The target is a TlpA family protein disulfide reductase from Pseudoroseomonas, or possibly one domain of it. The binder is a 70-residue minibinder. All structures and effects described here come from computation, with none measured by experiment.

Target sequence: MAATSKLTPSDPKPLPPLNFTDAEGKPYDLGAFAGQALLVNLWATWCAPCVKEMPALDRAQEVLKAEGWTVLPLSSDRGGRPQVEGFYQRTGLKNLGIWLDPKGECARAVKARGLPTSLIVDREGREVARLEGEAEWDAPAMLEALRNLVKGG

Starting binder sequence: DEEFIRRLIGDPGEAEAFIRLMREFELASLNAALEAGYFLEGFTEEERTPAVREFFRLFLIARRRLAARQ

The predicted pose of the binder on its target:
Amino acid sequence: MAATSKLTPSDPKPLPPLNFTDAEGKPYDLGAFAGQALLVNLWATWCAPCVKEMPALDRAQEVLKAEGWTVLPLSSDRGGRPQVEGFYQRTGLKNLGIWLDPKGECARAVKARGLPTSLIVDREGREVARLEGEAEWDAPAMLEALRNLVKGG
Amino acid sequence: DEEFIRRLIGDPGEAEAFIRLMREFELASLNAALEAGYFLEGFTEEERTPAVREFFRLFLIARRRLAARQ
């Protein structure tokens, strides 16, 4: 896992196919979110730094929802829904959906080096930045950086 | 979990290396380390950093030893 958290911008680039499900097992890909900016967060309940940042992700979603953003936390928990749902219930998170990738296929597809890894996706579905490790996602400077990253798309 | 991990792996050098890598990766328990190992199984050796490769090798030892205790 990376020791340093740092948002790393890049030229917009396409993402490989990412396949995951909602809480009911319905299949999804990023096309379901076309037109929205995305914070795709790769995480698991057994990952301490992932868990540490989840409240900040929850608050960031609350702030950014009206601006056409979705925070998309994709769980690699092998137990699926019960593990994620239990975590949300214990921690009182209110603004995040349950999104499941129990085989870790999305993390592998984007060549994540560890968890957590977050991808910033513009409104055209392209990766424009990523951050390895935890972050204070609802900090004002971070929110402004996110807005600037997707300003043209 | 550290004392159990030492008894589980047996070899002192490998046990201490596993414990050190668990701390580096912020894996707070043996269960978390095993889940990380299962997560890593989906990656090739080429996709792993040297530290992750060492962790994965030690995970395989730990998993084999746990299976043998049945």

The site on the target combines helix residues A48, P49, A107 and R108 with loop residues W46, S76, R78, G104 and A112 through L115.

In the starting model, the binder's third helix makes most of the contacts. Its F39 rests against the target's W46, S76, A107 and L115. Binder E35 and A36 also touch target W46, while E35 forms a salt bridge with target R78 and binder Y38 lies against that same arginine. The backbone of binder G42 hydrogen-bonds to target R108. From the binder's loops, E26 meets target P49, L27 meets W46, and F43 meets A107 and R108.

Every mutation below is in the binder. Each mutant is built on and compared with the working design, meaning the best so far.

If only gains in predicted binding are worth keeping, does E26D+L27A+F39Y qualify? It does not; predicted binding drops sharply, and the mutant cannot be placed reliably on the target. D26 and A27 have less reach toward the target's P49 and W46, while Y39 adds a hydroxyl to a ring in largely nonpolar surroundings. Any of these could be responsible.

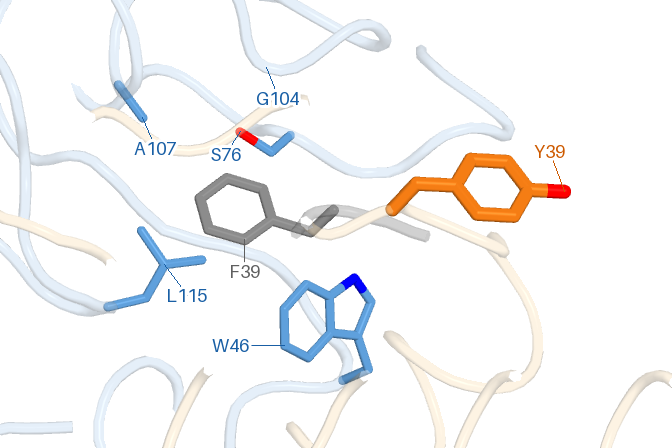
F39Y is overlaid on the working design's pose near target W46, A107 and L115, with the old side chain gray, the new one orange and target residues blue. Only one of the repeated predictions is pictured each time, with dashes for its possible hydrogen bonds; only those that persist from model to model count as bonds in the text.

Is there any predicted benefit from E26D+L27F+F39W? None; it is a serious liability, with no dependable bound structure. This time the two side chains beside the target's W46 grow larger. Extra aromatic surface helps only where there is room, and these rings may not fit, although the recurring E26D clouds that inference.

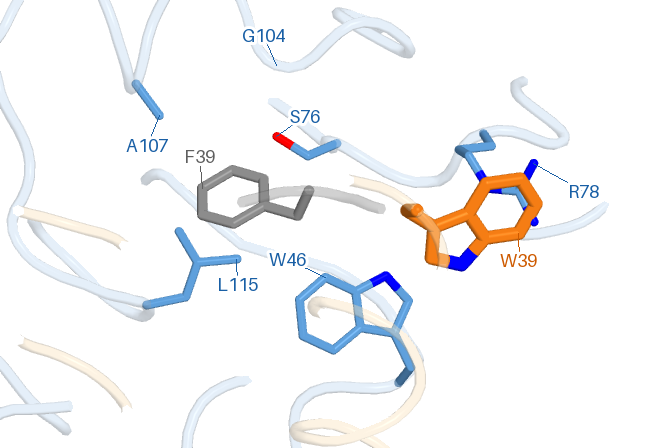
F39W is overlaid on the working design's pose near target W46, S76 and L115.

Does F25L+E26P+F43W reduce predicted binding? Yes, by a wide margin. Binder position 25 has no lasting contact before or after, P26 still meets the target's P49, and W43 still covers A107 and R108. The binder even gains an F39 contact with target G104 and a salt bridge from E47 to target R108. These contacts do not explain the loss.

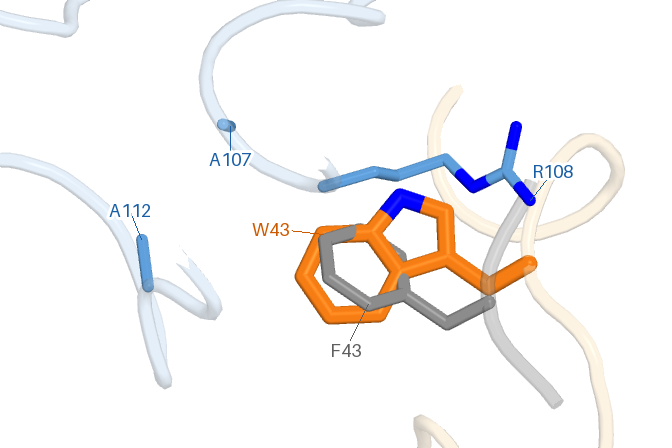
F43W is shown with target A107, R108 and A112.

Is E14D+A36F+G42N bad news for the binder? Yes, the prediction is much worse, and the binding position becomes uncertain. Binder E14 had no regular contact, but A36 sat against the target's W46 and G42 beside R108. Small residues let a helix approach closely, so enlarging them may push it away.

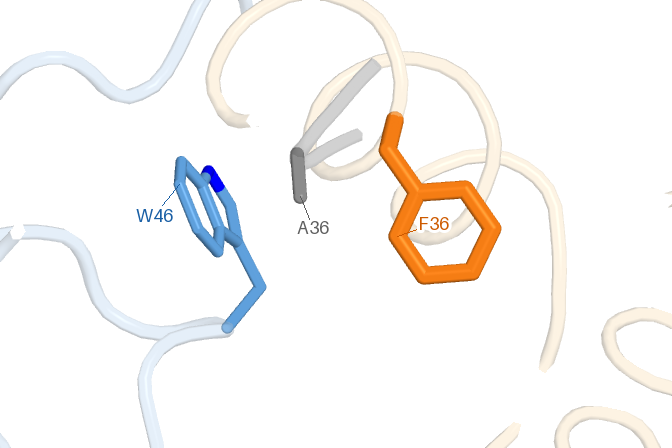
A36F is shown beside target W46.

Would Y38K+F39G+F43Q hurt the binder's grip? Yes, it is predicted to weaken it greatly, leaving no credible complex. The rings that covered the target from R78 through W46 to R108 are all removed. Glycine leaves nothing to fill F39's place, and K38 could bring a positive charge near target R78.

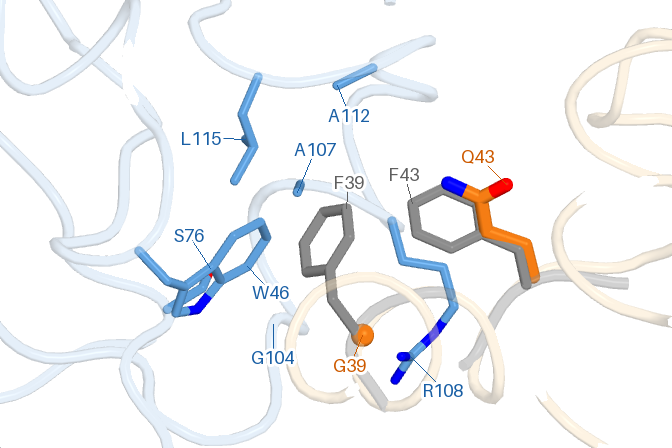
F39G and F43Q are overlaid on the working design's pose near target W46, A107, R108 and L115.

Is E35Q+Y38D+G42D harmful or helpful to the modelled complex? Very harmful, and no arrangement emerges with confidence. Aspartates might seem good partners for the target's R78 and R108, but charge pairing needs the right geometry. Meanwhile, Q35 cannot keep the salt bridge to R78, and D38 gives up the ring that lay against it.

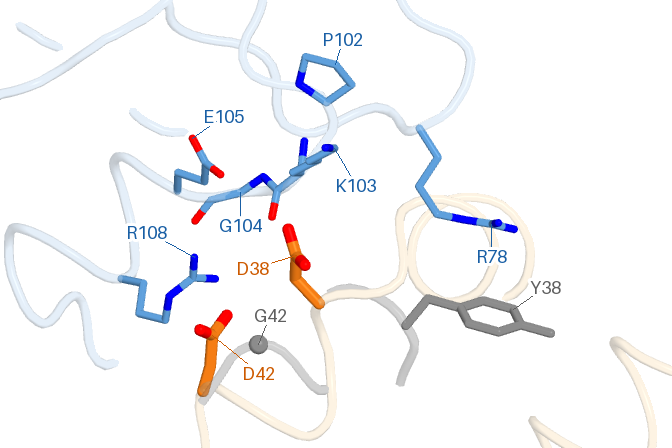
G42D and Y38D are overlaid on the working design's pose near target R78, G104 and R108.

Does S29N+A36F+E45P earn a place by improving predicted binding? No, it falls far short and has no reliable placement. Neither binder S29 nor E45 made consistent contact, which casts suspicion on A36F beside the target's W46. Its second appearance in a poor mutant suggests crowding, though proline at 45 could also distort the binder's loop.

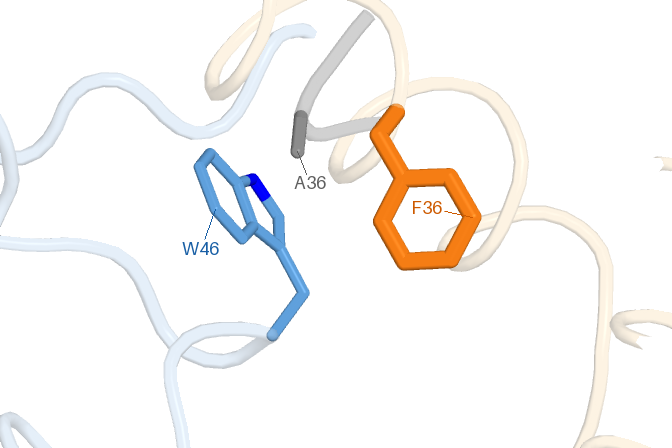
A36F is drawn next to target W46.

Does L27M+F39I+F43M bring any predicted benefit? No, it carries a heavy cost, and the model cannot settle on a bound form. The side chains facing the target's W46, A107 and L115 all stay hydrophobic, but branched isoleucine and flexible methionine replace flat rings. Shape appears to matter here as well as greasiness.

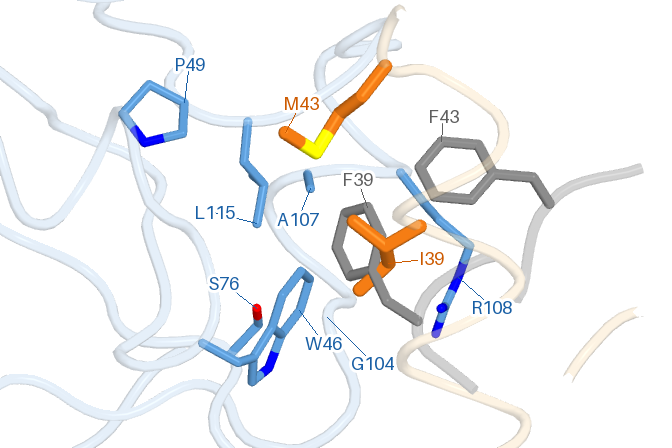
F39I and F43M are shown with target W46, A107, R108 and L115.

Does F39E+G42Q+F43D lower predicted binding? Yes, steeply, with no trustworthy docking. Two acids replace the rings that shared the target's A107, and glutamine adds bulk beside R108. Burying a carboxylate against nonpolar groups strips away its water with little in return, a plausible problem at binder position 39.

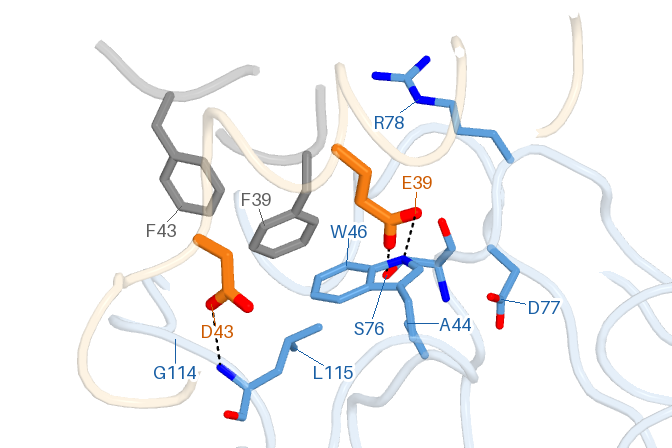
F39E and F43D are shown with target W46, S76, R78 and L115.

Should A32S+F39K+E47L count as bad news? Yes, predicted binding is far poorer and the binder's location is unresolved. Binder A32 and E47 only grazed the target's W46 and K111, respectively. F39K is therefore the likeliest cause, since it trades the best-connected ring for a flexible, charged chain.

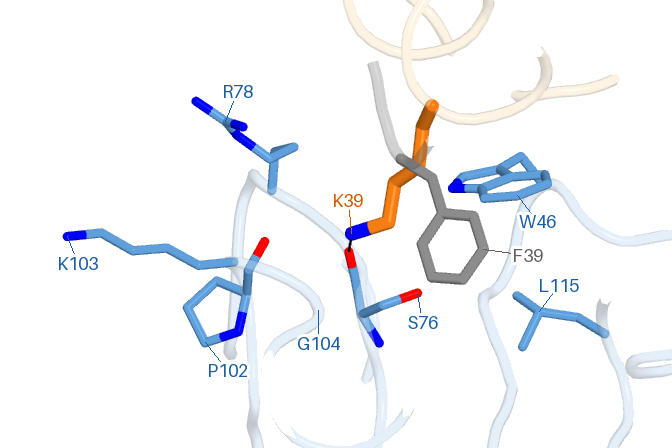
F39K is shown with target W46, S76 and L115.

Would E26R+F43Y+E47M loosen the binder's hold? No, it is predicted to improve it, and this mutant becomes the working design. R26 keeps the contact with target P49 and adds a salt bridge to target E134, though it comes near the like-charged target K52. Y43 loses the contact with target A107, stays against R108 and hydrogen-bonds to the backbone of A112, presumably through its new hydroxyl. M47 lies against target R108, where E47 had only brushed K111. All three add contacts, so none can take sole credit.

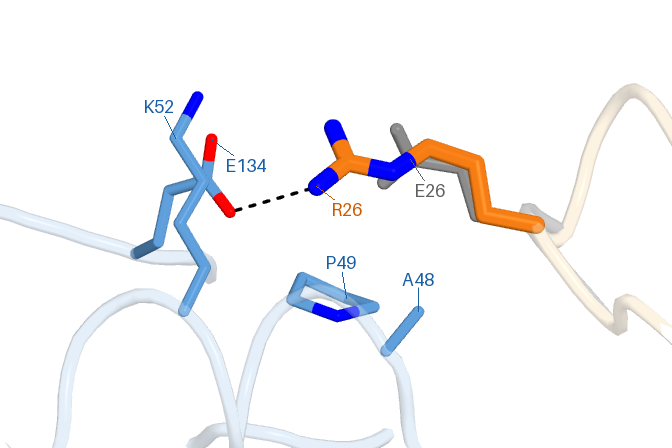
E26R is shown with target A48, P49, K52 and E134.

Does E35R+Y38R+F39R help or harm the predicted complex? It harms it badly, and no convincing bound structure remains. The acid and ring that engaged the target's R78 both become arginines, as does the ring against W46 and L115. Repulsion and lost packing are both reasonable explanations.

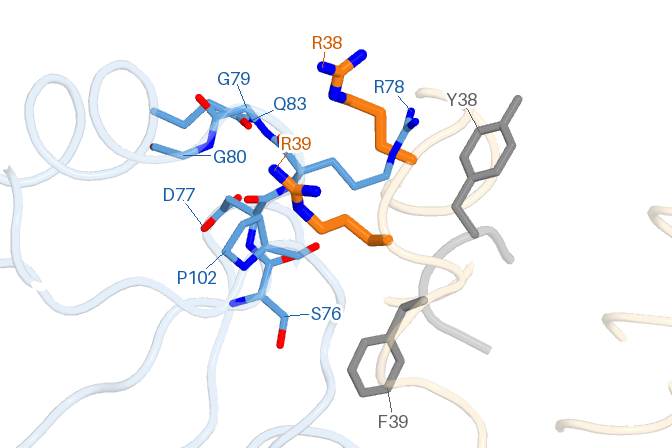
F39R and Y38R are overlaid on the working design's pose near target S76, D77 and R78.

With improvement as the bar, does A32V+F39M+G42S pass? No, predicted binding goes far down, with the placement in doubt. Binder A32 and G42 touch the target's W46 and R108 only lightly in the working design, and both grow. M39 is nonpolar but lacks phenylalanine's rigid face, so it may fill the space between target W46 and L115 poorly.

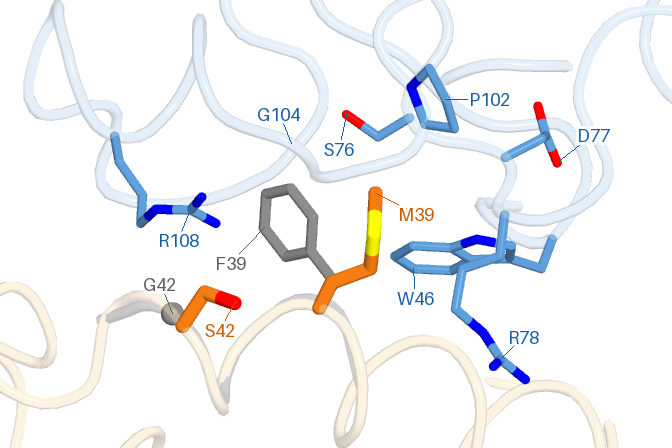
F39M and G42S are overlaid on the working design's pose near target W46, S76 and R108.

Is anything gained from R26K+E35K+Y38F? No, it is a major predicted liability and yields no dependable complex. K26 retains the charge that paired with target E134, and F38 retains the ring that met target R78. E35K is the drastic change, reversing the charge of R78's salt-bridge partner, so it is the leading suspect.

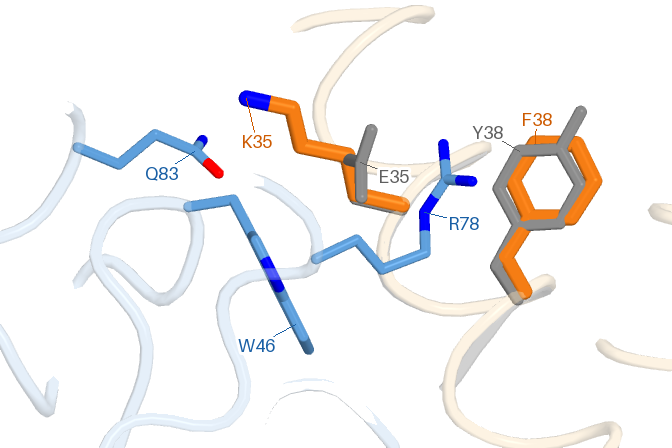
E35K and Y38F are overlaid on the working design's pose near target W46, R78 and Q83.

Does E35L+F39Y+Y43F weaken predicted binding? Yes, greatly, and the binder has no well-defined position. L35 cannot form the salt bridge to target R78, and F43 lacks the hydroxyl to reach the backbone of target A112. The starting design managed with F43, so the changes at 35 and 39 more likely account for the lost placement.

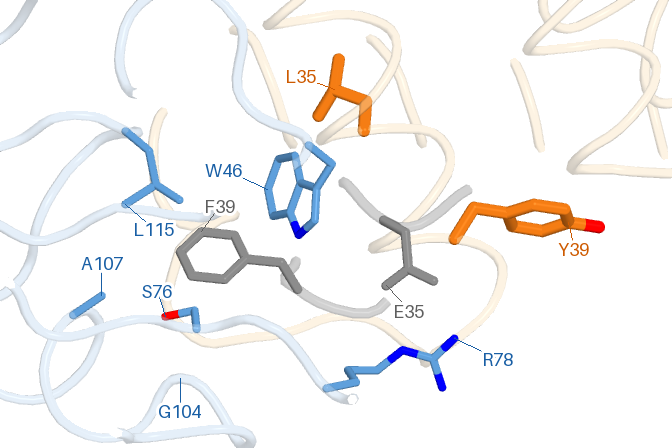
F39Y and E35L are overlaid on the working design's pose near target W46, R78 and L115.

Is D11N+R26Q+V52Q bad news for binding? No, the prediction is good news, and this becomes the working design, with Y43 and M47 retained. Q26 still rests on target P49, giving up the salt bridge to E134 but also ending the like-charge encounter with target K52. On the binder's fourth helix, Q52 hydrogen-bonds to the backbone of target R113, where valine made no regular contact. Binder position 11 stays out of steady contact. Relieved repulsion and the new bond may both contribute.

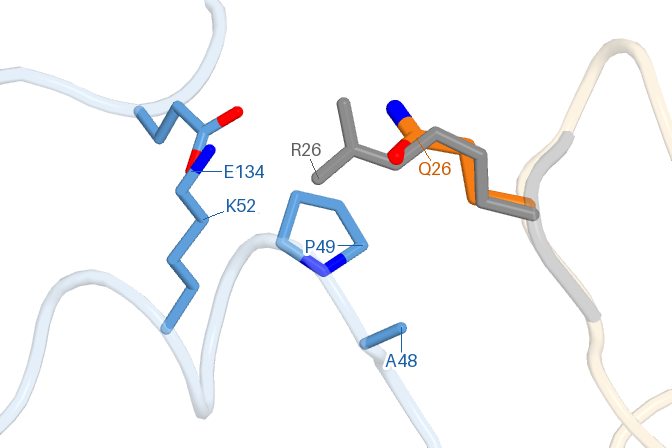
R26Q is shown with target A48, P49, K52 and E134.

Would Q26G+A28T+G42L cost the binder its grip? It would weaken it markedly, according to the prediction. G26 only skims the target's A48 and P49, and T28 just brushes A48. L42 keeps the backbone hydrogen bond to target R108 and adds contacts with K103 and G104, while binder Y43 now also lies against target A112. Lost packing on P49 or a floppier loop may outweigh these additions, though leucine could carry a cost of its own.

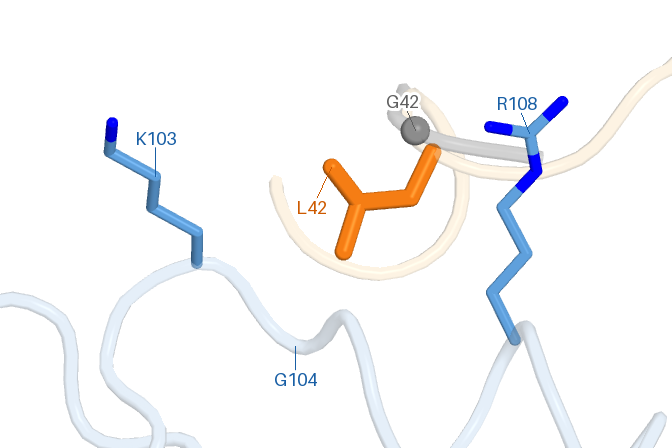
G42L is shown with target K103, G104 and R108.

The best design overall is thus the working design, which differs from the start by D11N+E26Q+F43Y+E47M+V52Q. Its modelled interface is confident, and it is predicted to bind far better than the starting binder.

Final binder sequence: DEEFIRRLIGNPGEAEAFIRLMREFQLASLNAALEAGYFLEGYTEEMRTPAQREFFRLFLIARRRLAARQ

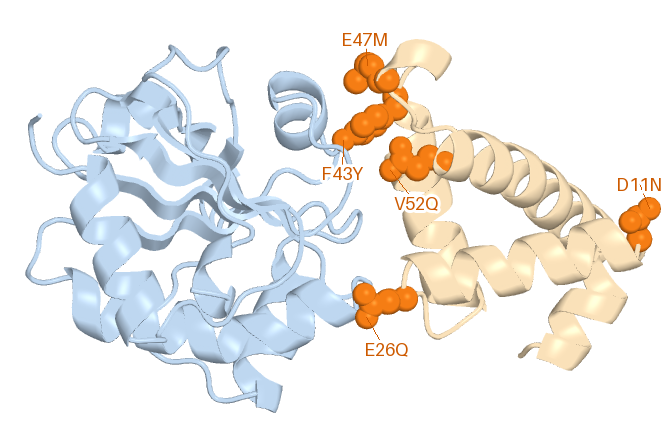
The whole final complex shows the target in pale blue and the binder in pale orange, with side chains that differ from the start as orange spheres.

For this target, the predictions favor keeping the central contacts intact. Binder F39 supplies a plain aromatic ring against the target's W46, S76, A107 and L115. Binder L27 and the small A36 flank target W46, while the acidic E35 and aromatic Y38 engage target R78. Every mutant that altered any of these lost its reliable placement, although none was changed alone. Glycine remains the best-supported choice at binder position 42, beside target R108.

The predicted gains come around the rim. They favor a neutral side chain at binder position 26 that reaches target P49, tyrosine at 43 to bond with the backbone of target A112, methionine at 47 to lie along target R108, and glutamine at 52 to reach the backbone of target R113. They argue against replacing F39, adding bulk at 36, removing or reversing the charge at 35, and assuming that extra contacts alone make a better binder.